The target was a putative rhodanese-like protein from bacteria.

Target sequence: MKFLYPISLLAAACLSAPALAQQGNPQIDYDGFAALTMELAETRTRHLIDLATFETMLARGDAVLLDTRSAAAFELGHIAGAINLPFSDFTDAKLAAVLGEDKGRAILIYCNNNFSDNLEPVVSKRAPLALNIPTFINLHGYGYTNVWELAEVVATADVDWVAAAPEPARGG

Starting binder sequence: EAEQAARDARRYARMNRPQLLAEARRLIARQPPRFQPELLELAEDFDAKQLRLLLKALQGSLYRQRRRAANGGDPDPFAR

Predicted complex (target, then binder):
């Protein structure tokens, strides 16, 4: 097989590539994120749940239902009982304020792509870019590992949906 | 469907905890097998109020299963 050299050379280059990717800002760890994503893939599969299981875990009363969409999207509509912390606001302090000190606390997450409506405030995103993906990875990176992701696609009518009243005209 | 949910809710409101738990076990047996152990574990620890919430969730799941079947059979992604 004439490609044995390229395979061996590629394998050696792959072993070196993580160290080279640490060049630049040491506070931004691109390779660490990629590694975390790969390490969590099997765990995530075990933490994908349908709506009945999701609502049952919520009924236990000790889980946090976390909505990491924008504050604007949350205000327009969300699952009843959800707490909003936009993904862009994640820090150690803000996560502790929302989730509490117990890093083993059950956390239930959902995003736009759990809804088939495809209307504001749940317009579908491209599948590889669905917000549940970075949310799951980030929560684990901050040490919150008891994370359960809604995997089922449902209508907003299938859940206890809280919607904002239509905005009245400004003249009213 | 909304009428059926209201009838179920009224029926569940009149049931005691052992009756609610027995109904929950019956409906859990109709869920995807991989979720049944955890659902059973949660149900065993629930009080009557929590069991009524669980039963509502399970009825919603069965409704969605029937709706999928009526709409030409989108497969249940969790049936494996």
């Amino acid at each position: 097989m004439k490609f044995l050299y390229p395979i061996s050379l590629l394998a050696a280059a792959c072993l070196s590539a993580p160290a080279l990717a640490q060049q630049g800002n040491p506070q931004i760890d691109y390779d660490g994120f990629a590694a975390l994503t790969m390490e969590l893939a099997e765990t995530r599969t075990r933490h994908l749940i349908d709506l009945a299981t999701f609502e049952t875990m919520l009924a236990r009363g000790d889980a946090v239902l976390l909505d990491t969409r924008s504050a604007a999207a949350f205000e327009l509509g969300h699952i009843a009982g959800a707490i909003n912390l936009p993904f862009s606001d994640f820090t150690d302090a803000k996560l502790a304020a929302v989730l509490g000190e117990d890093k083993g606390r059950a956390i239930l997450i959902y995003c736009n792509n759990n809804f088939s409506d495809n209307l504001e405030p749940v317009v579908s995103k491209r599948a590889p870019l669905a917000l549940n993906i970075p949310t799951f990875i980030n929560l684990h990176g901050y040490g919150y590992t008891n994370v359960w992701e809604l995997a089922e696609v449902v209508a907003t009518a299938d859940v206890d949906w809280v919607a904002a009243a239509p905005e009245p005209a400004r003249g009213g | 469907e909304a009428e059926q949910a209201a009838r179920d809710a009224r029926r569940y409101a009149r049931m005691n905890r052992p009756q609610l738990l027995a109904e929950a076990r019956r409906l859990i047996a109709r869920q995807p097998p991989r979720f049944q152990p955890e659902l059973l574990e949660l149900a065993e620890d629930f009080d009557a109020k929590q069991l009524r919430l669980l039963l509502k969730a399970l009825q919603g799941s069965l409704y969605r299963q029937r709706r999928r079947a009526a709409n030409g059979g989108d497969p249940d992604p969790f049936a494996r």

All structures and binding outcomes here came from computational prediction, and none was measured experimentally.

With F35E + R64Q in place, the binder was predicted to fall far short of the working design, then the starting sequence. In the binder, Phe35 on helix 3 had packed against the target's Ile49, Asp50 and Thr53, while Arg64 on helix 4 had touched Leu51 and Asp158 and formed a salt bridge with Glu152. The mutant had no reliable docked position. Putting an acid beside Asp50 and removing the positive charge beside Glu152 could each have hurt.

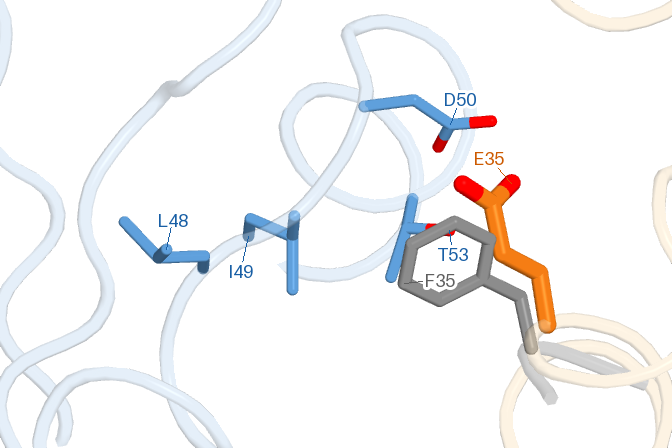
F35E near the target's Ile49, Asp50 and Thr53, overlaid on the earlier pose, with the old side chain gray, the new one orange and target residues blue. In every panel, a dashed line is a polar contact in that particular model; only those that persist from model to model count as bonds in the text.

F46Q + R64K versus the working design gave a large predicted advantage to the working design. The binder's Phe46, in the loop between helices 3 and 4, had rested on the target's Thr56, Ala59 and Arg60. Glutamine removed that broad nonpolar face, and lysine kept the charge of Arg64 without its flat guanidinium group. The mutant could not be placed confidently, so neither loss could be traced in its contacts.

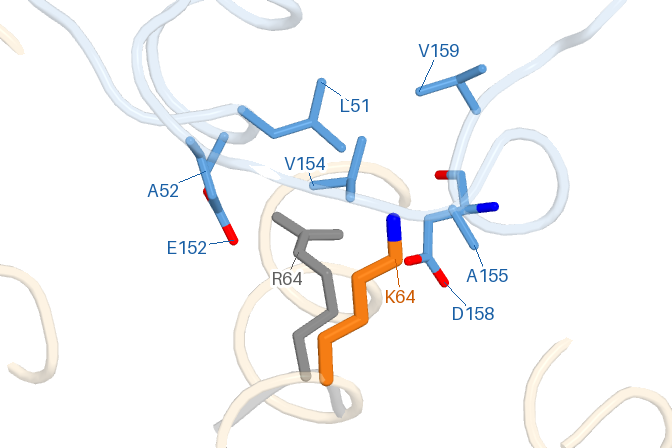
R64K near the target's Leu51, Glu152 and Asp158, overlaid on the earlier pose.

Bearing L42R + F78Y, the binder was predicted to bind far less strongly, and its placement became uncertain. Binder Leu42, on helix 3, had packed against the target's Thr56 and Arg60, and Phe78, in the C-terminal tail, against Ile49, Asp50 and Ala151. An arginine facing Arg60 may have been repelled, or the tyrosine hydroxyl may have fitted poorly.

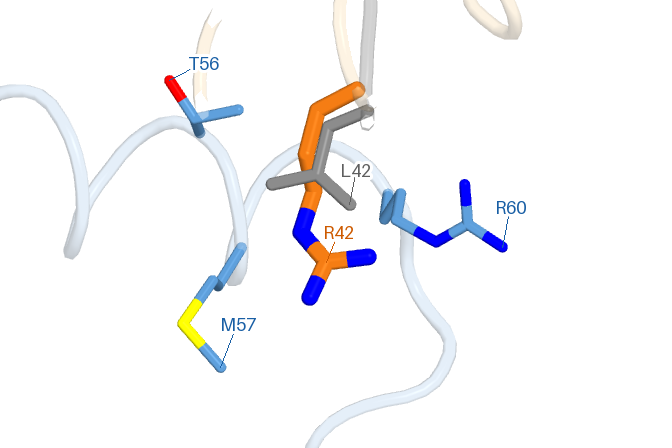
L42R beside the target's Thr56, Met57 and Arg60.

Edited by Q31S + F78N, the binder was expected to hold the target much more weakly. Gln31, in a binder loop, had only grazed the target's Asp50 and Ala52. Replacing the well-packed Phe78 ring with a small polar amide therefore seemed the likelier reason that no dependable complex emerged, although the edits were not separated.

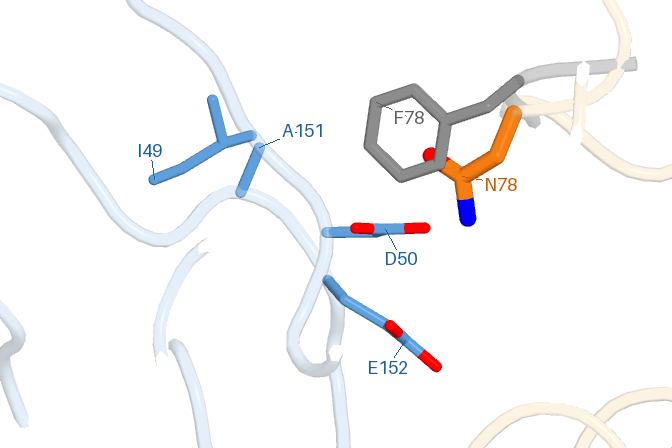
F78N near the target's Ile49, Asp50 and Ala151, overlaid on the earlier pose.

In this model, E38D + F78T appeared to leave the binder far worse at binding, with no clear docking arrangement. Binder Glu38, on helix 3, had made only marginal contact with the target's Met57 and Trp148, and aspartate preserved its charge. Threonine at 78 was probably too short and polar to cover the surface around target Ile49 and Ala151.

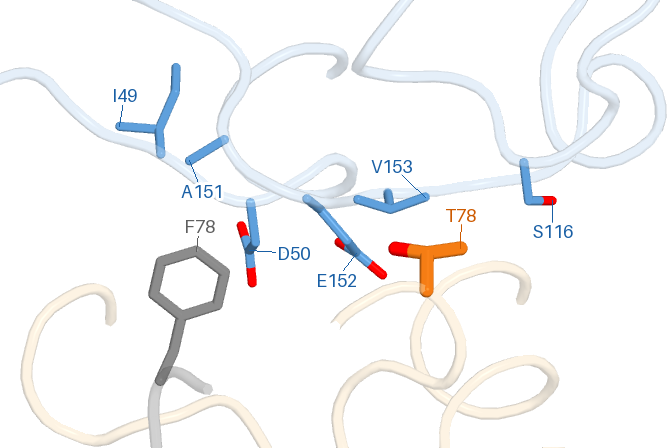
F78T near the target's Ile49, Asp50 and Ala151, overlaid on the earlier pose.

The entry for A5E + L53K was a large predicted improvement on the working design. Binder position 5, on helix 1, had no lasting target contact before or after. On helix 4, Lys53 packed against the target's Ala59 just as Leu53 had, so the contacts did not explain the gain. Charged side chains may simply have suited these positions better. Both edits were carried into the working design.

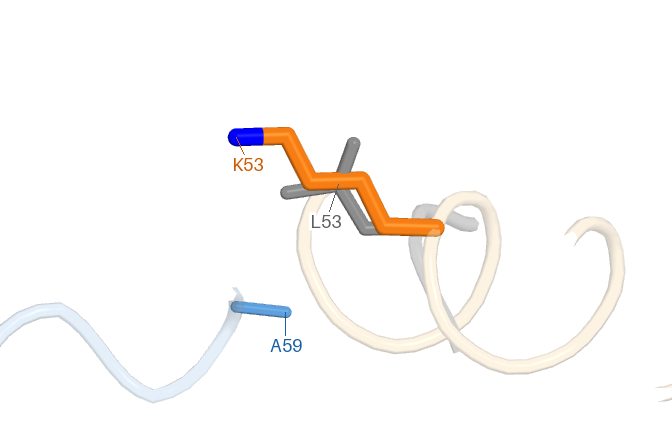
L53K beside the target's Ala59.

With S61K + R64K in place, the binder was predicted to underperform the working design by a wide margin, and it lacked a trustworthy pose. Binder Ser61, on helix 4, had just brushed the target's Ala52, where a long lysine might have been crowded. Lysine at 64 may also have failed to reproduce the way arginine lay against target Leu51 and Asp158 while pairing with Glu152.

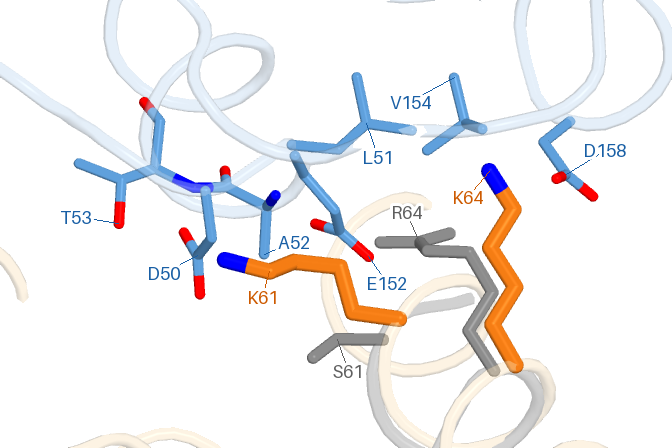
S61K + R64K near the target's Leu51, Ala52, Glu152 and Asp158, overlaid on the earlier pose.

L39F + Q50D versus the working design came out heavily in favor of the working design in predicted binding. Binder Leu39, on helix 3, had packed on the target's Thr56, and Gln50, on helix 4, had hydrogen-bonded to the backbone of Ala59 and Arg60. The mutant did not dock convincingly. Phenylalanine may have been too bulky, while aspartate was shorter than glutamine and could not donate a hydrogen bond to a backbone carbonyl.

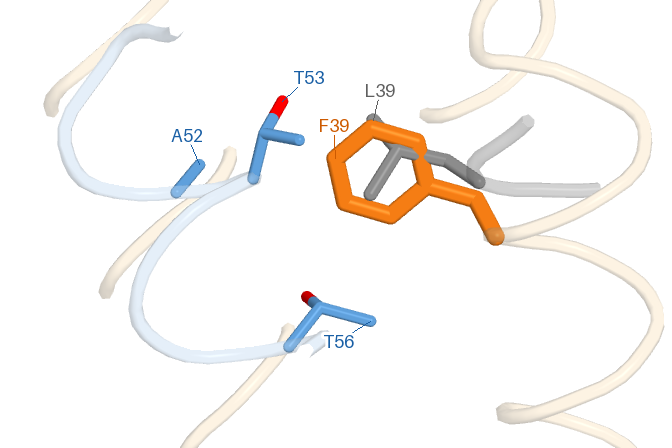
L39F beside the target's Ala52, Thr53 and Thr56.

Bearing R64H + R67L, the binder had much weaker predicted binding and no settled position on the target. These arginines on binder helix 4 had formed salt bridges with the target's Glu152 and Asp158, respectively. Histidine is shorter and mostly neutral, and leucine is nonpolar, so the pair probably left this acidic patch without enough complementary charge.

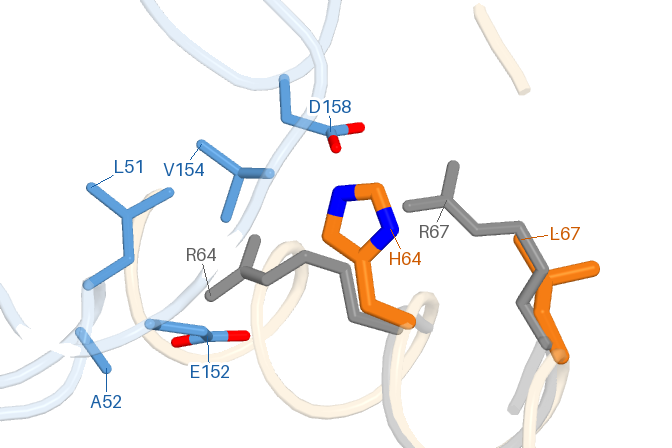
R64H + R67L near the target's Leu51, Glu152 and Asp158, overlaid on the earlier pose.

Once edited by N16S + L54M, the binder was expected to bind more strongly. Position 16, in a binder loop, made no persistent target contact with either side chain. On helix 4, Met54 packed against the target's Thr56, as Leu54 had. The flexible methionine may have fitted better, but the contact partner was unchanged and neither edit could be credited alone. Both joined A5E + L53K in the working design.

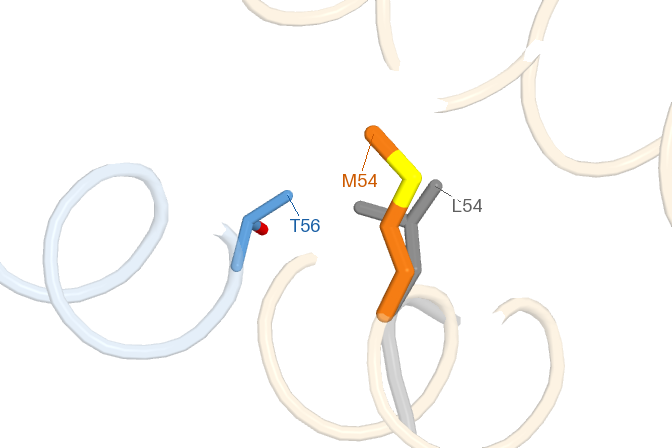
L54M beside the target's Thr56.

In this model, F35I + Q50L appeared to make the binder much worse at binding, and the complex could not be predicted with confidence. Isoleucine kept binder position 35 hydrophobic but removed the flat ring that had covered the target's Ile49, Asp50 and Thr53. Leucine at binder position 50 could not replace glutamine's hydrogen bonding to the Ala59 and Arg60 backbone. Either loss might have been responsible.

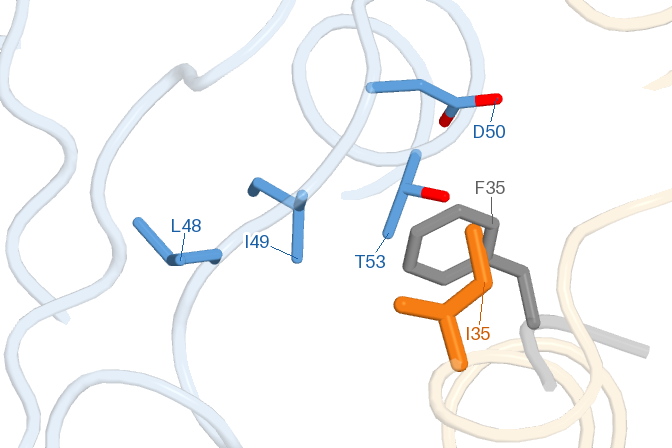
F35I beside the target's Ile49, Asp50 and Thr53.

The entry for E38K + K53R showed essentially no predicted change from the working design. Binder Glu38 had no stable contact in that design, whereas Lys38 packed on the target's Met57 and Trp148. Arg53 retained the contact with target Ala59. Elsewhere, binder Phe35 lost touch with Thr53 and Phe78 with Ile49, which may have offset the new packing. The edits were not kept.

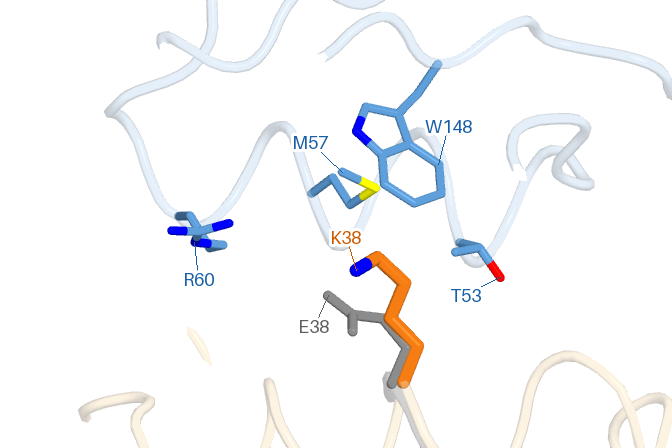
E38K beside the target's Met57 and Trp148.

With E38M + F78L in place, the binder roughly matched the working design in the prediction. Binder Met38 also reached the target's Met57 and Trp148, and Phe35 again lost Thr53. Leu78 kept the contacts with target Asp50 and Ala151 and traded Ile49 for Glu152. Unlike the more polar replacements tried there, leucine was tolerated, at least alongside Met38 in this improved background, suggesting that nonpolar bulk mattered more than a ring. Neither edit was adopted.

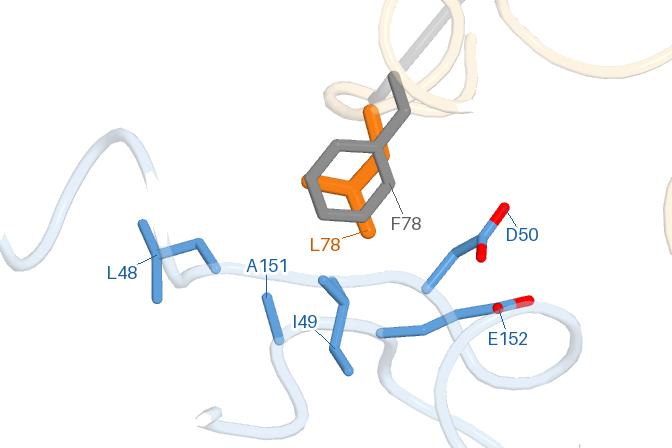
F78L beside the target's Ile49, Asp50, Ala151 and Glu152.

L39T + R67K versus the working design left the mutant far behind in computed binding. Binder Leu39 had by now been packing on both Thr53 and Thr56 of the target, but the smaller Thr39 only skimmed Thr56. Lys67 failed to maintain the salt bridge with target Asp158, and binder Arg64 also lost its contact with that residue. Contacts had thus thinned at both the central helix and the acidic patch.

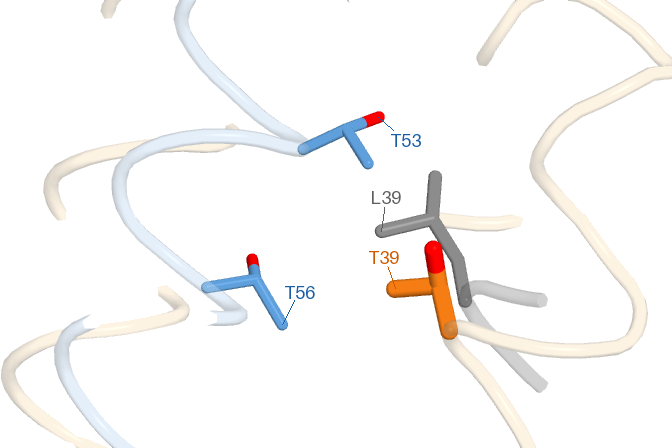
L39T beside the target's Thr53 and Thr56.

Bearing R34Q + R67K, the binder was predicted to bind with about the same strength, and the working design stood. Arg34, on binder helix 3, had hydrogen-bonded to the backbone of the target's Thr45 and Leu48. Gln34 dropped those bonds, and Lys67 again lost Asp158. Binder Arg68, however, gained packing on Glu152 and a hydrogen bond to the Val153 backbone, perhaps compensating. Since R67K was tolerated here, L39T became the likelier cause of the previous mutant's decline.

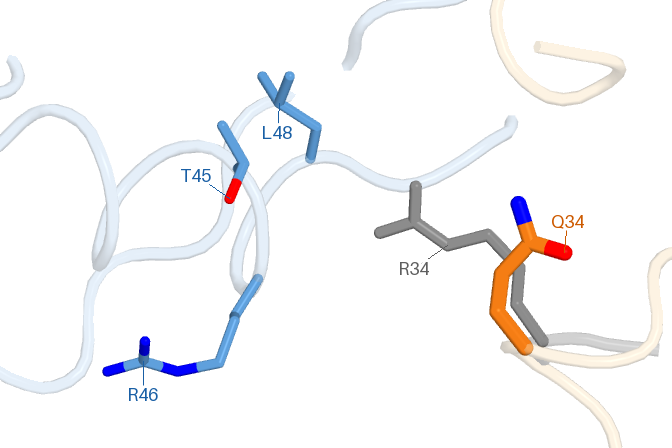
R34Q beside the target's Thr45, Arg46 and Leu48.

When edited by F35Y + M54Q, the binder was expected to bind about as strongly as before. Binder Tyr35 still packed on the target's Ile49 and Asp50, though not Thr53, and Phe78 lost Ile49. Gln54 stayed against target Thr56. Together with the poor Glu35 and Ile35 mutants, this suggested that position 35 favored an aromatic ring, while position 54 could accept a polar side chain of methionine-like length. The edits were not carried forward.

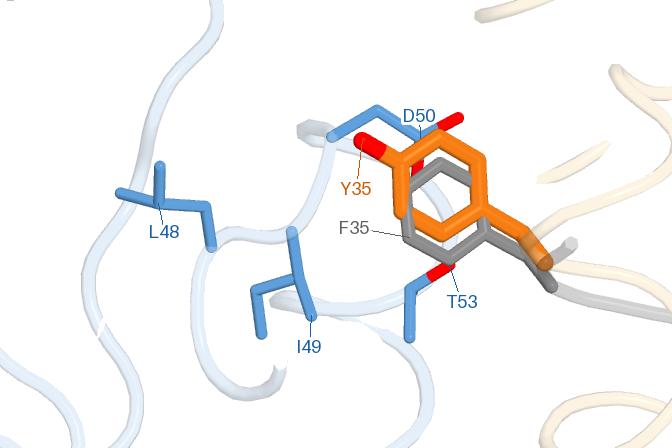
F35Y beside the target's Ile49, Asp50 and Thr53.

In this model, L58A + R64N appeared to leave the binder far poorer at binding, without a credible pose. Leu58, on binder helix 4, had only lightly touched the target's Ala52, though it might have supported the binder's own fold. Asparagine at 64 had neither the reach nor the charge for the salt bridge with target Glu152, a plausible cause of the drop.

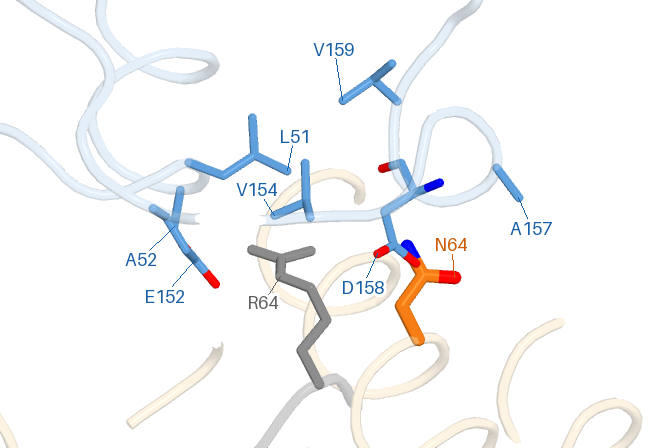
R64N near the target's Leu51, Glu152 and Asp158, overlaid on the earlier pose.

The entry for F46Y + R64K was a large predicted regression from the working design, with the binder's placement again unresolved. Both edits were conservative. Tyrosine added a hydroxyl to the binder ring that had lain against the target's Thr56, Ala59 and Arg60, and lysine kept the charge facing Glu152. Every Lys64 mutant had now fared badly, each with a different partner edit, which suggested that charge alone was insufficient there.

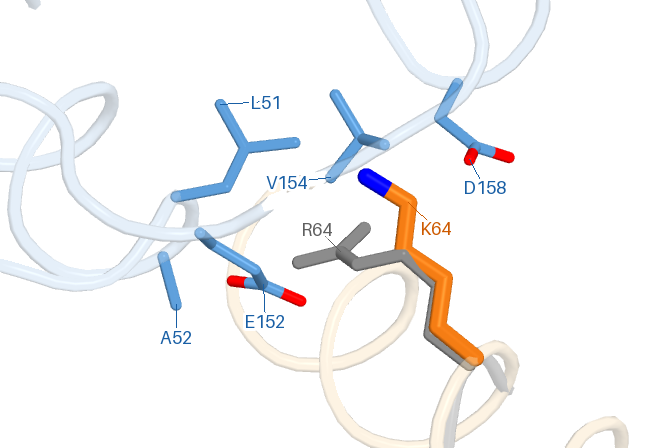
R64K near the target's Leu51, Glu152 and Asp158, overlaid on the earlier pose.

The best design overall carried A5E + N16S + L53K + L54M. It had a confidently modelled interface and was predicted to bind far better than the starting binder.

Final binder sequence: EAEQEARDARRYARMSRPQLLAEARRLIARQPPRFQPELLELAEDFDAKQLRKMLKALQGSLYRQRRRAANGGDPDPFAR

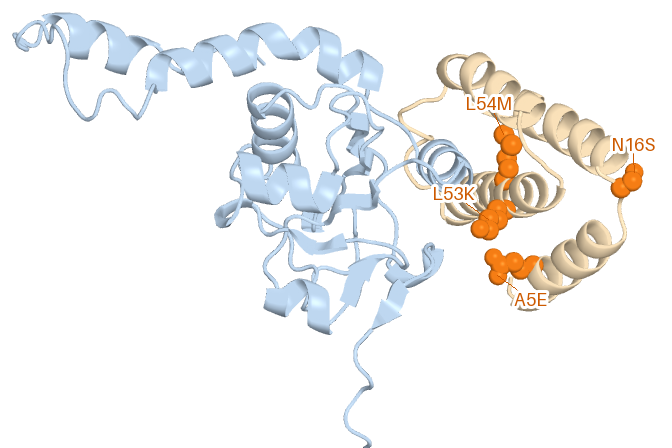
The whole final complex, with the target pale blue, the binder pale orange and side chains that differ from the start as orange spheres.

The predictions favored a binder that laid nonpolar side chains along the target's Ile49 to Arg60 stretch and presented arginines to Glu152 and Asp158. On the binder, that meant an aromatic ring at 35, leucines at 39 and 42 and Phe46 around target Thr56, and phenylalanine or possibly leucine at 78 against Asp50 and Ala151. Gln50 supplied hydrogen bonding to the target backbone. Arg64 had the strongest case for being preserved, since every mutant that replaced it lost its confident pose, while Arg67 and Arg68 completed the salt bridges. Long, flexible side chains suited 53 and 54, and positions 34, 38 and 67 allowed some variation.

The predictions argued against replacing Arg64, even with lysine, and against polar residues at 78, loss of the ring at 35, a smaller or bulkier residue at 39, and removal of the amide at 50. Extra packing from position 38 onto target Met57 and Trp148 brought no net predicted gain. Because every mutant paired two edits, these preferences remained inferences about the individual positions.